# Substitutions in a nanobody against an FtsK gamma domain-containing protein

Target, an FtsK gamma domain-containing protein from Anaerolineae: MNSTTNFEVTQDVRQKVIKFVIQNGFITNRQCRLLLGIGYGQAIALFRKLVESGELIREGKTSSVRYRLPIK

Starting nanobody (VHH): QVQLVESGGGLVQAGGSLRLSCAASRRLSNVILLAWFRQAPGKEREFVAKIEDDDGSTTYGDSVKGRFTISRDKGKNTVYLQMDSLKPEDTAVYYCAALLKDDSSSSGRVNVYWGQGTQVTVSS

Modelled complex:
Amino acid sequence: MNSTTNFEVTQDVRQKVIKFVIQNGFITNRQCRLLLGIGYGQAIALFRKLVESGELIREGKTSSVRYRLPIK
Amino acid sequence: QVQLVESGGGLVQAGGSLRLSCAASRRLSNVILLAWFRQAPGKEREFVAKIEDDDGSTTYGDSVKGRFTISRDKGKNTVYLQMDSLKPEDTAVYYCAALLKDDSSSSGRVNVYWGQGTQVTVSS
Repeated sequence: MNSTTNFEVTQDVRQKVIKFVIQNGFITNRQCRLLLGIGYGQAIALFRKLVESGELIREGKTSSVRYRLPIK
Repeated sequence: QVQLVESGGGLVQAGGSLRLSCAASRRLSNVILLAWFRQAPGKEREFVAKIEDDDGSTTYGDSVKGRFTISRDKGKNTVYLQMDSLKPEDTAVYYCAALLKDDSSSSGRVNVYWGQGTQVTVSS
């Protein structure tokens, strides 16, 4: 049986998010949802992967959470 | 492992020009884009310009549009920032950055590599 997910974290998705962060400094959950046309839970899962891989760094608390590029 | 080294910074009078260079320690493969950032004292690092590898398209921050030009030399793995009509508010440490695909990983990761920075000071 093939994958049943409607959203896959592909390299194209990774690039799109990272390019947004490069140009804008950071990305929030809302910006991610607008950028990719995905739901809240999908954006959380995406960010978890990008933070675990070291591609992004999570900043802030609760309603002020945003994600930035690692520096140094 | 990629190391980026910026050069060409210095002291220049307002209205003047500088050309920054950024050289990679080895040939860059799987480049997605190359970029310049800057950081003034007490401020967050700010996007300046980027150039896409696939089609060479460029994008600039609003504060530098029309005055700065990003370019690259494909044969030398070098990216440049031509800075014209410099203003005191352009004073900052300038960093180059490279966004590469990670071919050694099945995850499809992208990696960002940063240079050490070069100081640009524009006197009034």

The site ran along the target's helical residues Q11, R14, Q15, I18, K19, I22 and Q23, continuing to S53, E55 and the tail from R68 to K72. The starting nanobody covered the helix with its CDR loops and framework F37 and F47, while its R45, V112 and W114 met the tail. Numbering is sequential along each chain, rather than by an antibody scheme.

All structures and outcomes here were computed, not measured. Each step was made on the best design so far, the template, and compared with it.

## S107G and G108D

With S107G and G108D in CDR3, predicted binding was essentially preserved. Position 107 lost its backbone hydrogen bond to the target's R14. D108 kept the backbone bond that glycine had made to the target's Q11 and added side-chain packing there. The loss and gain may have cancelled, and the starting design remained the template.

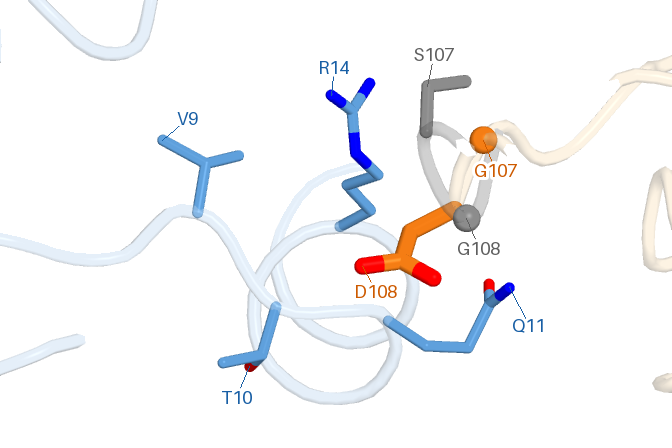
S107G and G108D near the target's Q11 and R14, with old side chains in gray, new ones in orange and target residues in blue. Only one of the repeated predictions is pictured each time, with dashes for its possible hydrogen bonds; the description keeps to bonds found in a majority of the models.

## I32V and G108A

Together, I32V and G108A made for a better predicted binder. In CDR1, V32 kept its packing against the target's Q15 and added K19. In CDR3, A108 packed against the target's Q11, and its backbone hydrogen bond moved from Q11 to R14.

Nearby, the nanobody's R109 gained a backbone bond to Q11 and its V110 settled against R14 and Q15, although framework E44 lost its salt bridge to the target's R66. CDR3 seemed better seated on the helix, but neither substitution could be credited alone. Both entered the template.

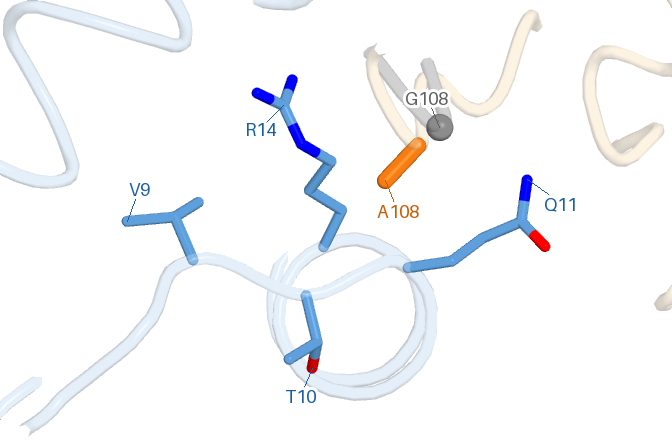
G108A beside the target's T10, Q11 and R14.

## L99F

The model said L99F greatly weakened the interface. This CDR3 leucine had rested on the target's I18 and I22, and with phenylalanine no reliable binding arrangement emerged. A rigid ring was probably too bulky for the space over those isoleucines, so leucine stayed.

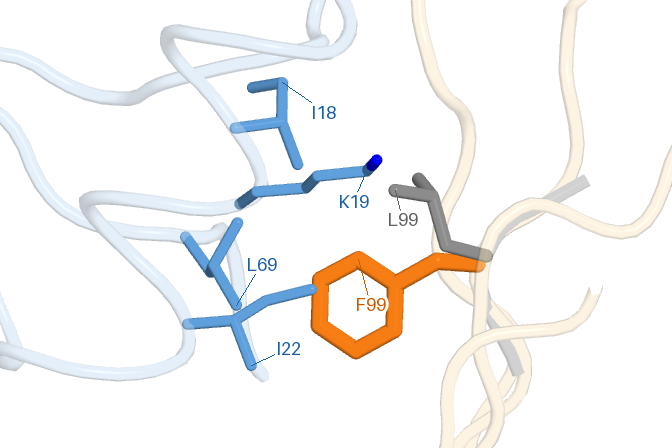
L99F overlaid on the template's pose, near the target's I18, K19, I22 and L69.

## L33D

L33D sharply reduced predicted binding. The CDR1 leucine had packed against the target's K19 and I22, whereas the aspartate variant could not be placed with confidence. An acid might seem a natural partner for lysine, but leucine was probably covering the lysine's hydrocarbon stem and the adjacent isoleucine, a poor place for a charge. The template was unchanged.

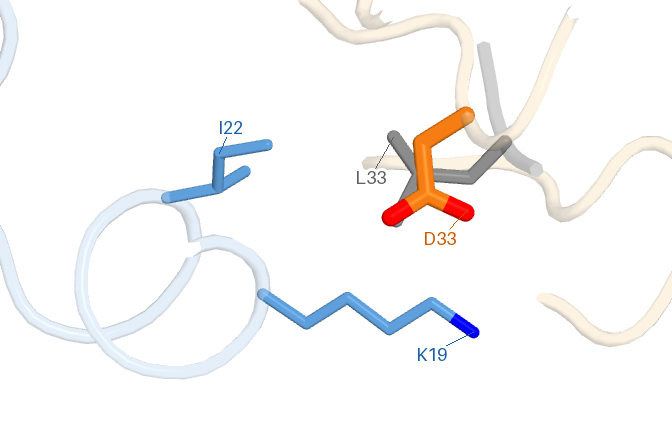
L33D beside the target's K19 and I22.

## K101L

Against the template, the computed outcome of K101L was flat. The CDR3 lysine had packed against the target's Q11, and leucine touched both Q11 and Q15. This suggested that the lysine's aliphatic portion mattered more than its charge. With no clear gain, lysine was retained.

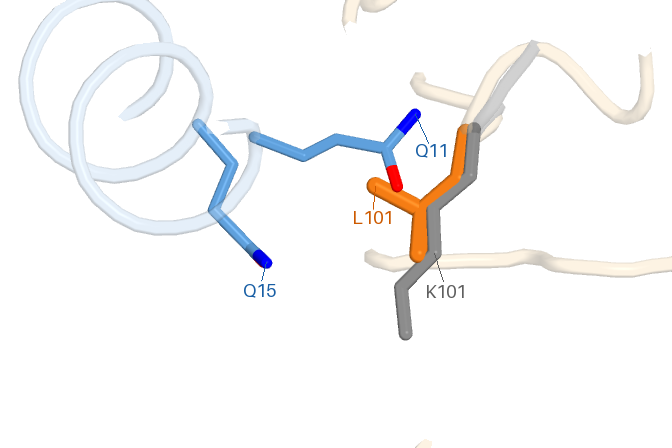
K101L beside the target's Q11 and Q15.

## K101H

With K101H, predicted binding was greatly diminished. Where lysine had packed against the target's Q11, histidine packed against and hydrogen-bonded to both Q11 and Q15. The nanobody's E44 regained its salt bridge to the target's R66, but its W114 came off the target's I71.

The local contacts did not explain the drop; perhaps accommodating the ring disturbed the fit at the tail. Lysine stayed.

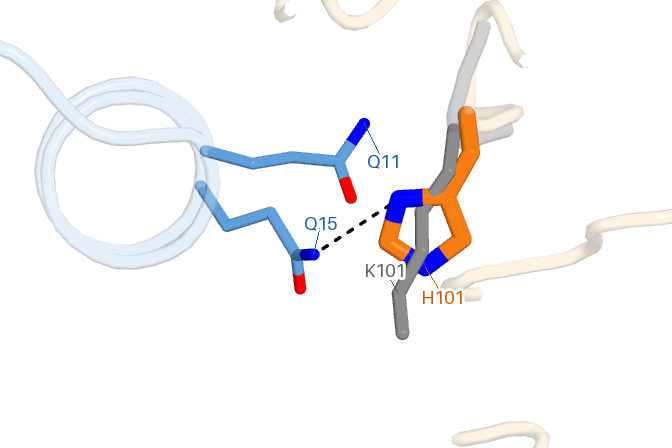
K101H with the target's Q11 and Q15.

## E52Y and V112A

E52Y with V112A made for a far worse predicted binder, one with no dependable pose. E52 in CDR2 had formed a salt bridge with the target's K19, which tyrosine could not replace. V112 in CDR3 had only grazed the target's I18 and L69, and alanine offered still less reach. Either change could have been responsible, and neither was kept.

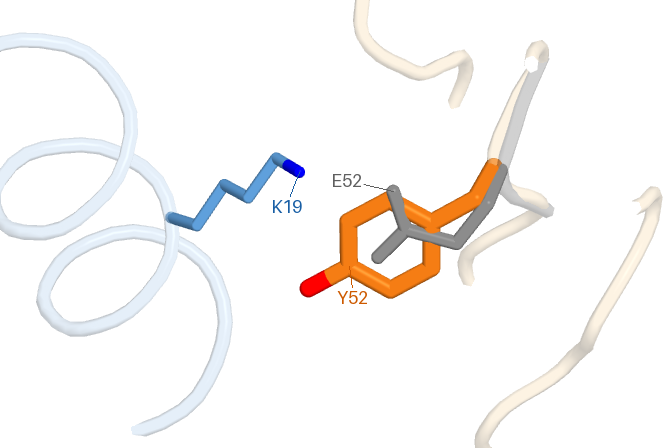
E52Y overlaid on the template's pose, beside the target's K19.

## D102N and S107L

According to the model, D102N with S107L substantially weakened the interface. Both sat in CDR3. Position 102 went from brushing the target's Q11 to forming a backbone hydrogen bond with it. Serine 107 had no persistent contact in this template, and leucine just reached Q11. These small changes did not account for the result, and the pair was dropped.

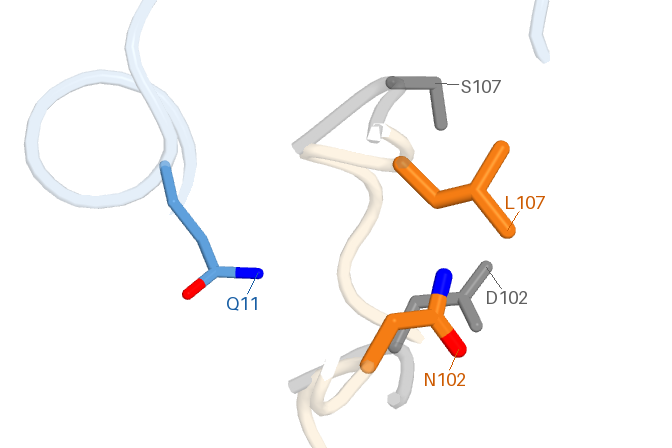
D102N and S107L near the target's Q11.

## L33V and S107D

The effect of L33V with S107D was a steep fall in predicted binding, with no convincing complex. The shorter valine may have failed to span the target's K19 and I22 as leucine had. However, aspartate also added a charge to CDR3, at a position with no stable target contact, so the cause remained ambiguous. The template stood.

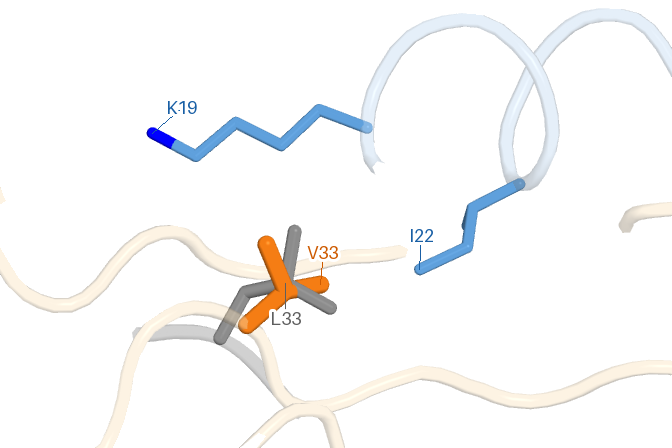
L33V overlaid on the template's pose, next to the target's K19 and I22.

## K50R

Computed against the template, K50R was strongly negative for binding. The CDR2 lysine had packed against the target's Q23, whereas arginine hydrogen-bonded to the backbone of the target's K19. The nanobody's E44 regained the target's R66 and its K101 reached Q15, but W114 again lost I71. Although the charge was conserved, the broader guanidinium group may have shifted how the nanobody sat. Lysine was kept.

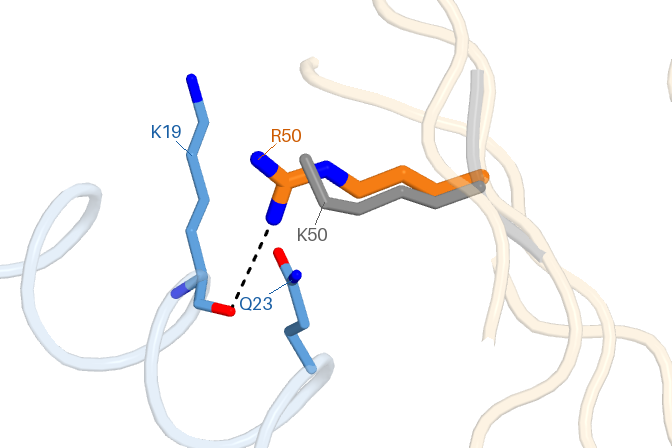
K50R near the target's K19 and Q23.

## K101D

With K101D, predicted binding was much diminished. Aspartate exchanged the lysine's packing on the target's Q11 for hydrogen bonds to Q11 and Q15. At the tail, the nanobody's R45 and W114 both lost the target's I71, and W114 also lost its bond to the P70 backbone.

As with histidine, bonding to the two glutamines coincided with a looser hold on the tail. The position appeared to prefer the aliphatic surface of lysine or leucine, and K101 remained.

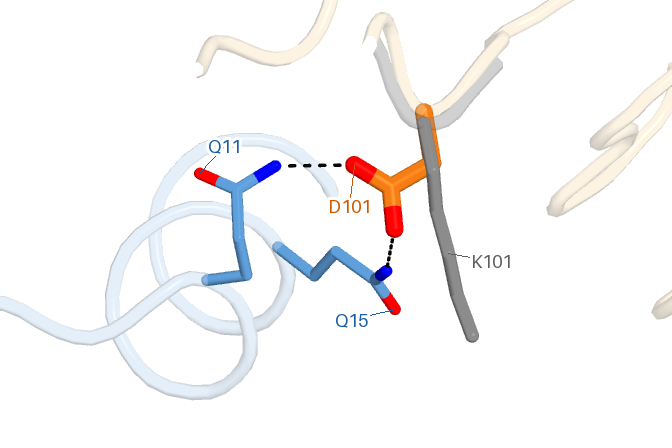
K101D between the target's Q11 and Q15.

## V32L and V112D

V32L with V112D made for a worse predicted binder. The nanobody adopted a different pose, in which position 32 no longer held the target's Q15 and K19. D112 left the neighborhood of the target's I18 and L69 to pack against R30 and Q31, forming a salt bridge with R30. A charge plausibly suited the original hydrophobic patch poorly, though V32L may have contributed. Neither was carried forward.

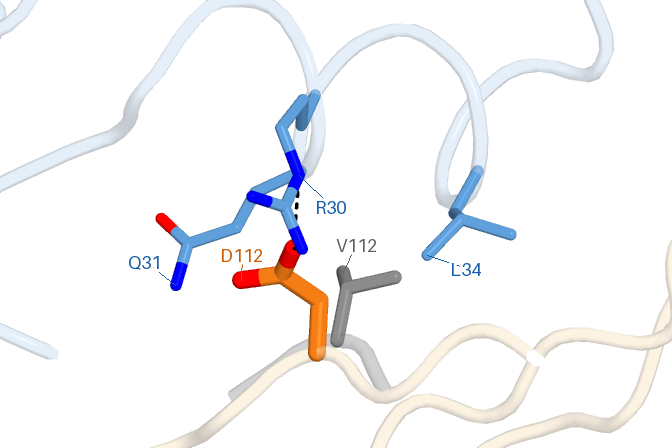
V112D near the target's R30, Q31 and L34, with the template overlaid on the new pose.

## V112I

The model said V112I strengthened the interface. Valine had made only glancing contact with the target's I18 and L69, while isoleucine packed against I22, L69 and P70. Its extra carbon probably filled space between the helix and the tail.

The nanobody's F37 also gained the target's L69, and its V110 gained Q11. In exchange, L99 lost the target's I22, and R109 lost its hydrogen bonds to Q11 and S53. V112I joined I32V and G108A in the template.

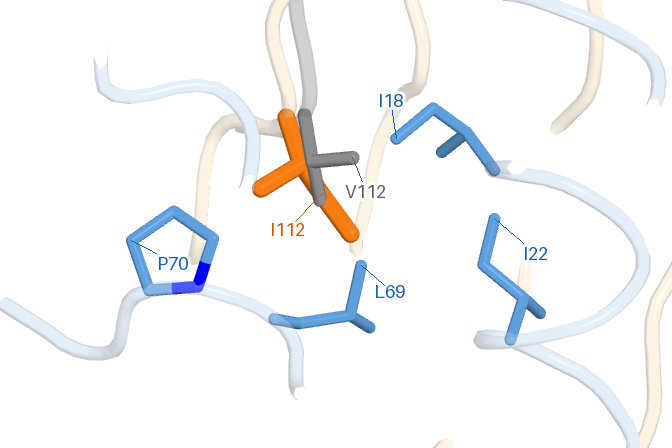
V112I among the target's I18, I22, L69 and P70.

## L99F and A108G

Combining L99F with A108G markedly reduced predicted binding. The pose shifted, with F99 touching the target's I18 and I22 where leucine had held only I18. Glycine gave up the alanine's packing on the target's Q11 and R14. The nanobody's K101 and V110 also came off Q11, and V110 off Q15. Either the ring or the missing methyl group could have unseated CDR3, and both substitutions were discarded.

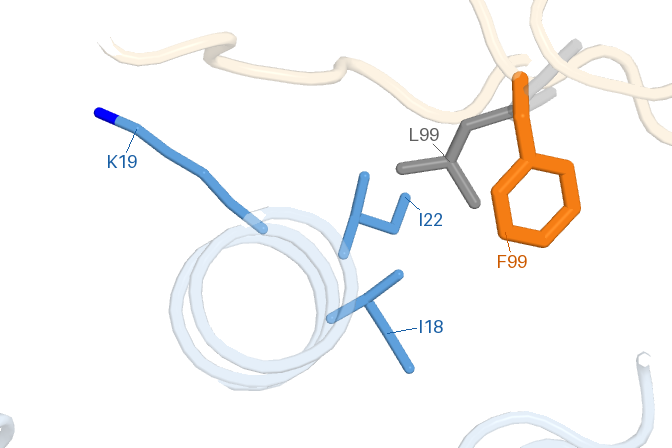
L99F beside the target's I18, K19 and I22.

## K101S and R109D

Relative to the template, the computed outcome of K101S with R109D was strongly negative. Serine only skimmed the target's Q11 and Q15, losing the lysine's packing on Q11. In the same loop, R109 had lain against the target's S53 and E55, but aspartate scarcely reached S53.

The nanobody's D102 gained a backbone bond to the target's Q11, while V110 lost Q11 and W114 lost I71. Shorter side chains and an acid near the target's E55 were both plausible causes. The pair was not kept.

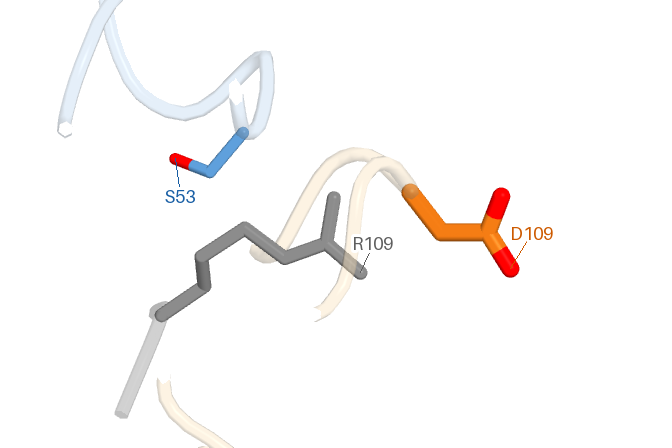
R109D near the target's S53, with the template overlaid on the new pose.

## L99F with I112 present

With L99F alone on this template, predicted binding was greatly diminished. Leucine had packed against the target's I18, and the variant again gave no trustworthy pose. The ring was therefore poorly tolerated even with A108 in place, and with either valine or isoleucine at 112. Leucine stayed.

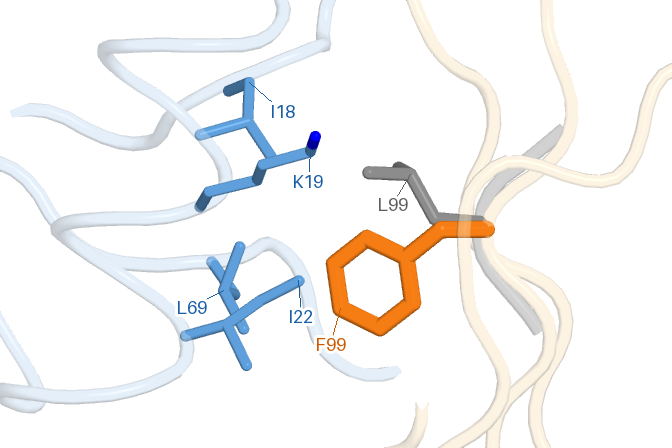
L99F overlaid on the template's pose, among the target's I18, K19, I22 and L69.

## What the target wanted from a binder

The best design carried I32V, G108A and V112I. It had a confidently modelled interface and was predicted to bind far better than the starting nanobody.

Final sequence: QVQLVESGGGLVQAGGSLRLSCAASRRLSNVVLLAWFRQAPGKEREFVAKIEDDDGSTTYGDSVKGRFTISRDKGKNTVYLQMDSLKPEDTAVYYCAALLKDDSSSSARVNIYWGQGTQVTVSS

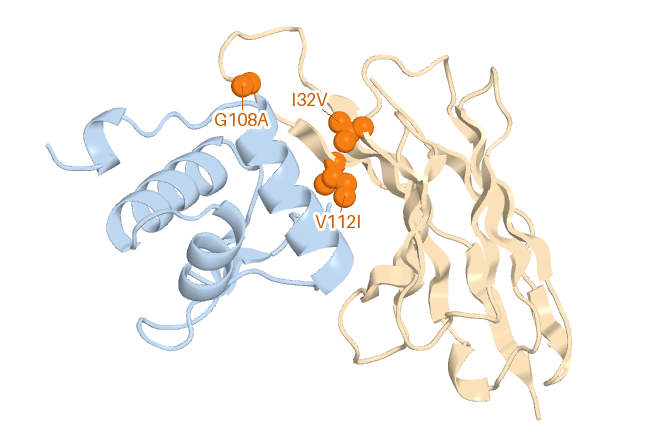
The final complex, with the target in pale blue, the nanobody in pale orange and the side chains that differ from the start as orange spheres.

The predictions favored closely fitted hydrophobic side chains over the target's I18, I22, L69 and P70. On the nanobody, that meant leucine at 33 and 99 and isoleucine at 112, alongside the unvaried F37 and F47. The unvaried R45 and W114 held the target's I71, and several variants that fared poorly lost the W114 contact there.

Along the target's Q11, R14 and Q15, they favored aliphatic packing: V32 and A108 as a pair, V110, and lysine or leucine at 101. The best design also retained K50 against the target's Q23, E52 paired with K19, E44 paired with R68, and R109 against S53 and E55, although none of the last three was tested alone.

The predictions argued against phenylalanine at 99, aspartate at 33, arginine at 50, and histidine or aspartate at 101. New hydrogen bonds or salt bridges did not by themselves signal improvement. The model preferred small adjustments in packing that kept the nanobody on both the helix and the tail.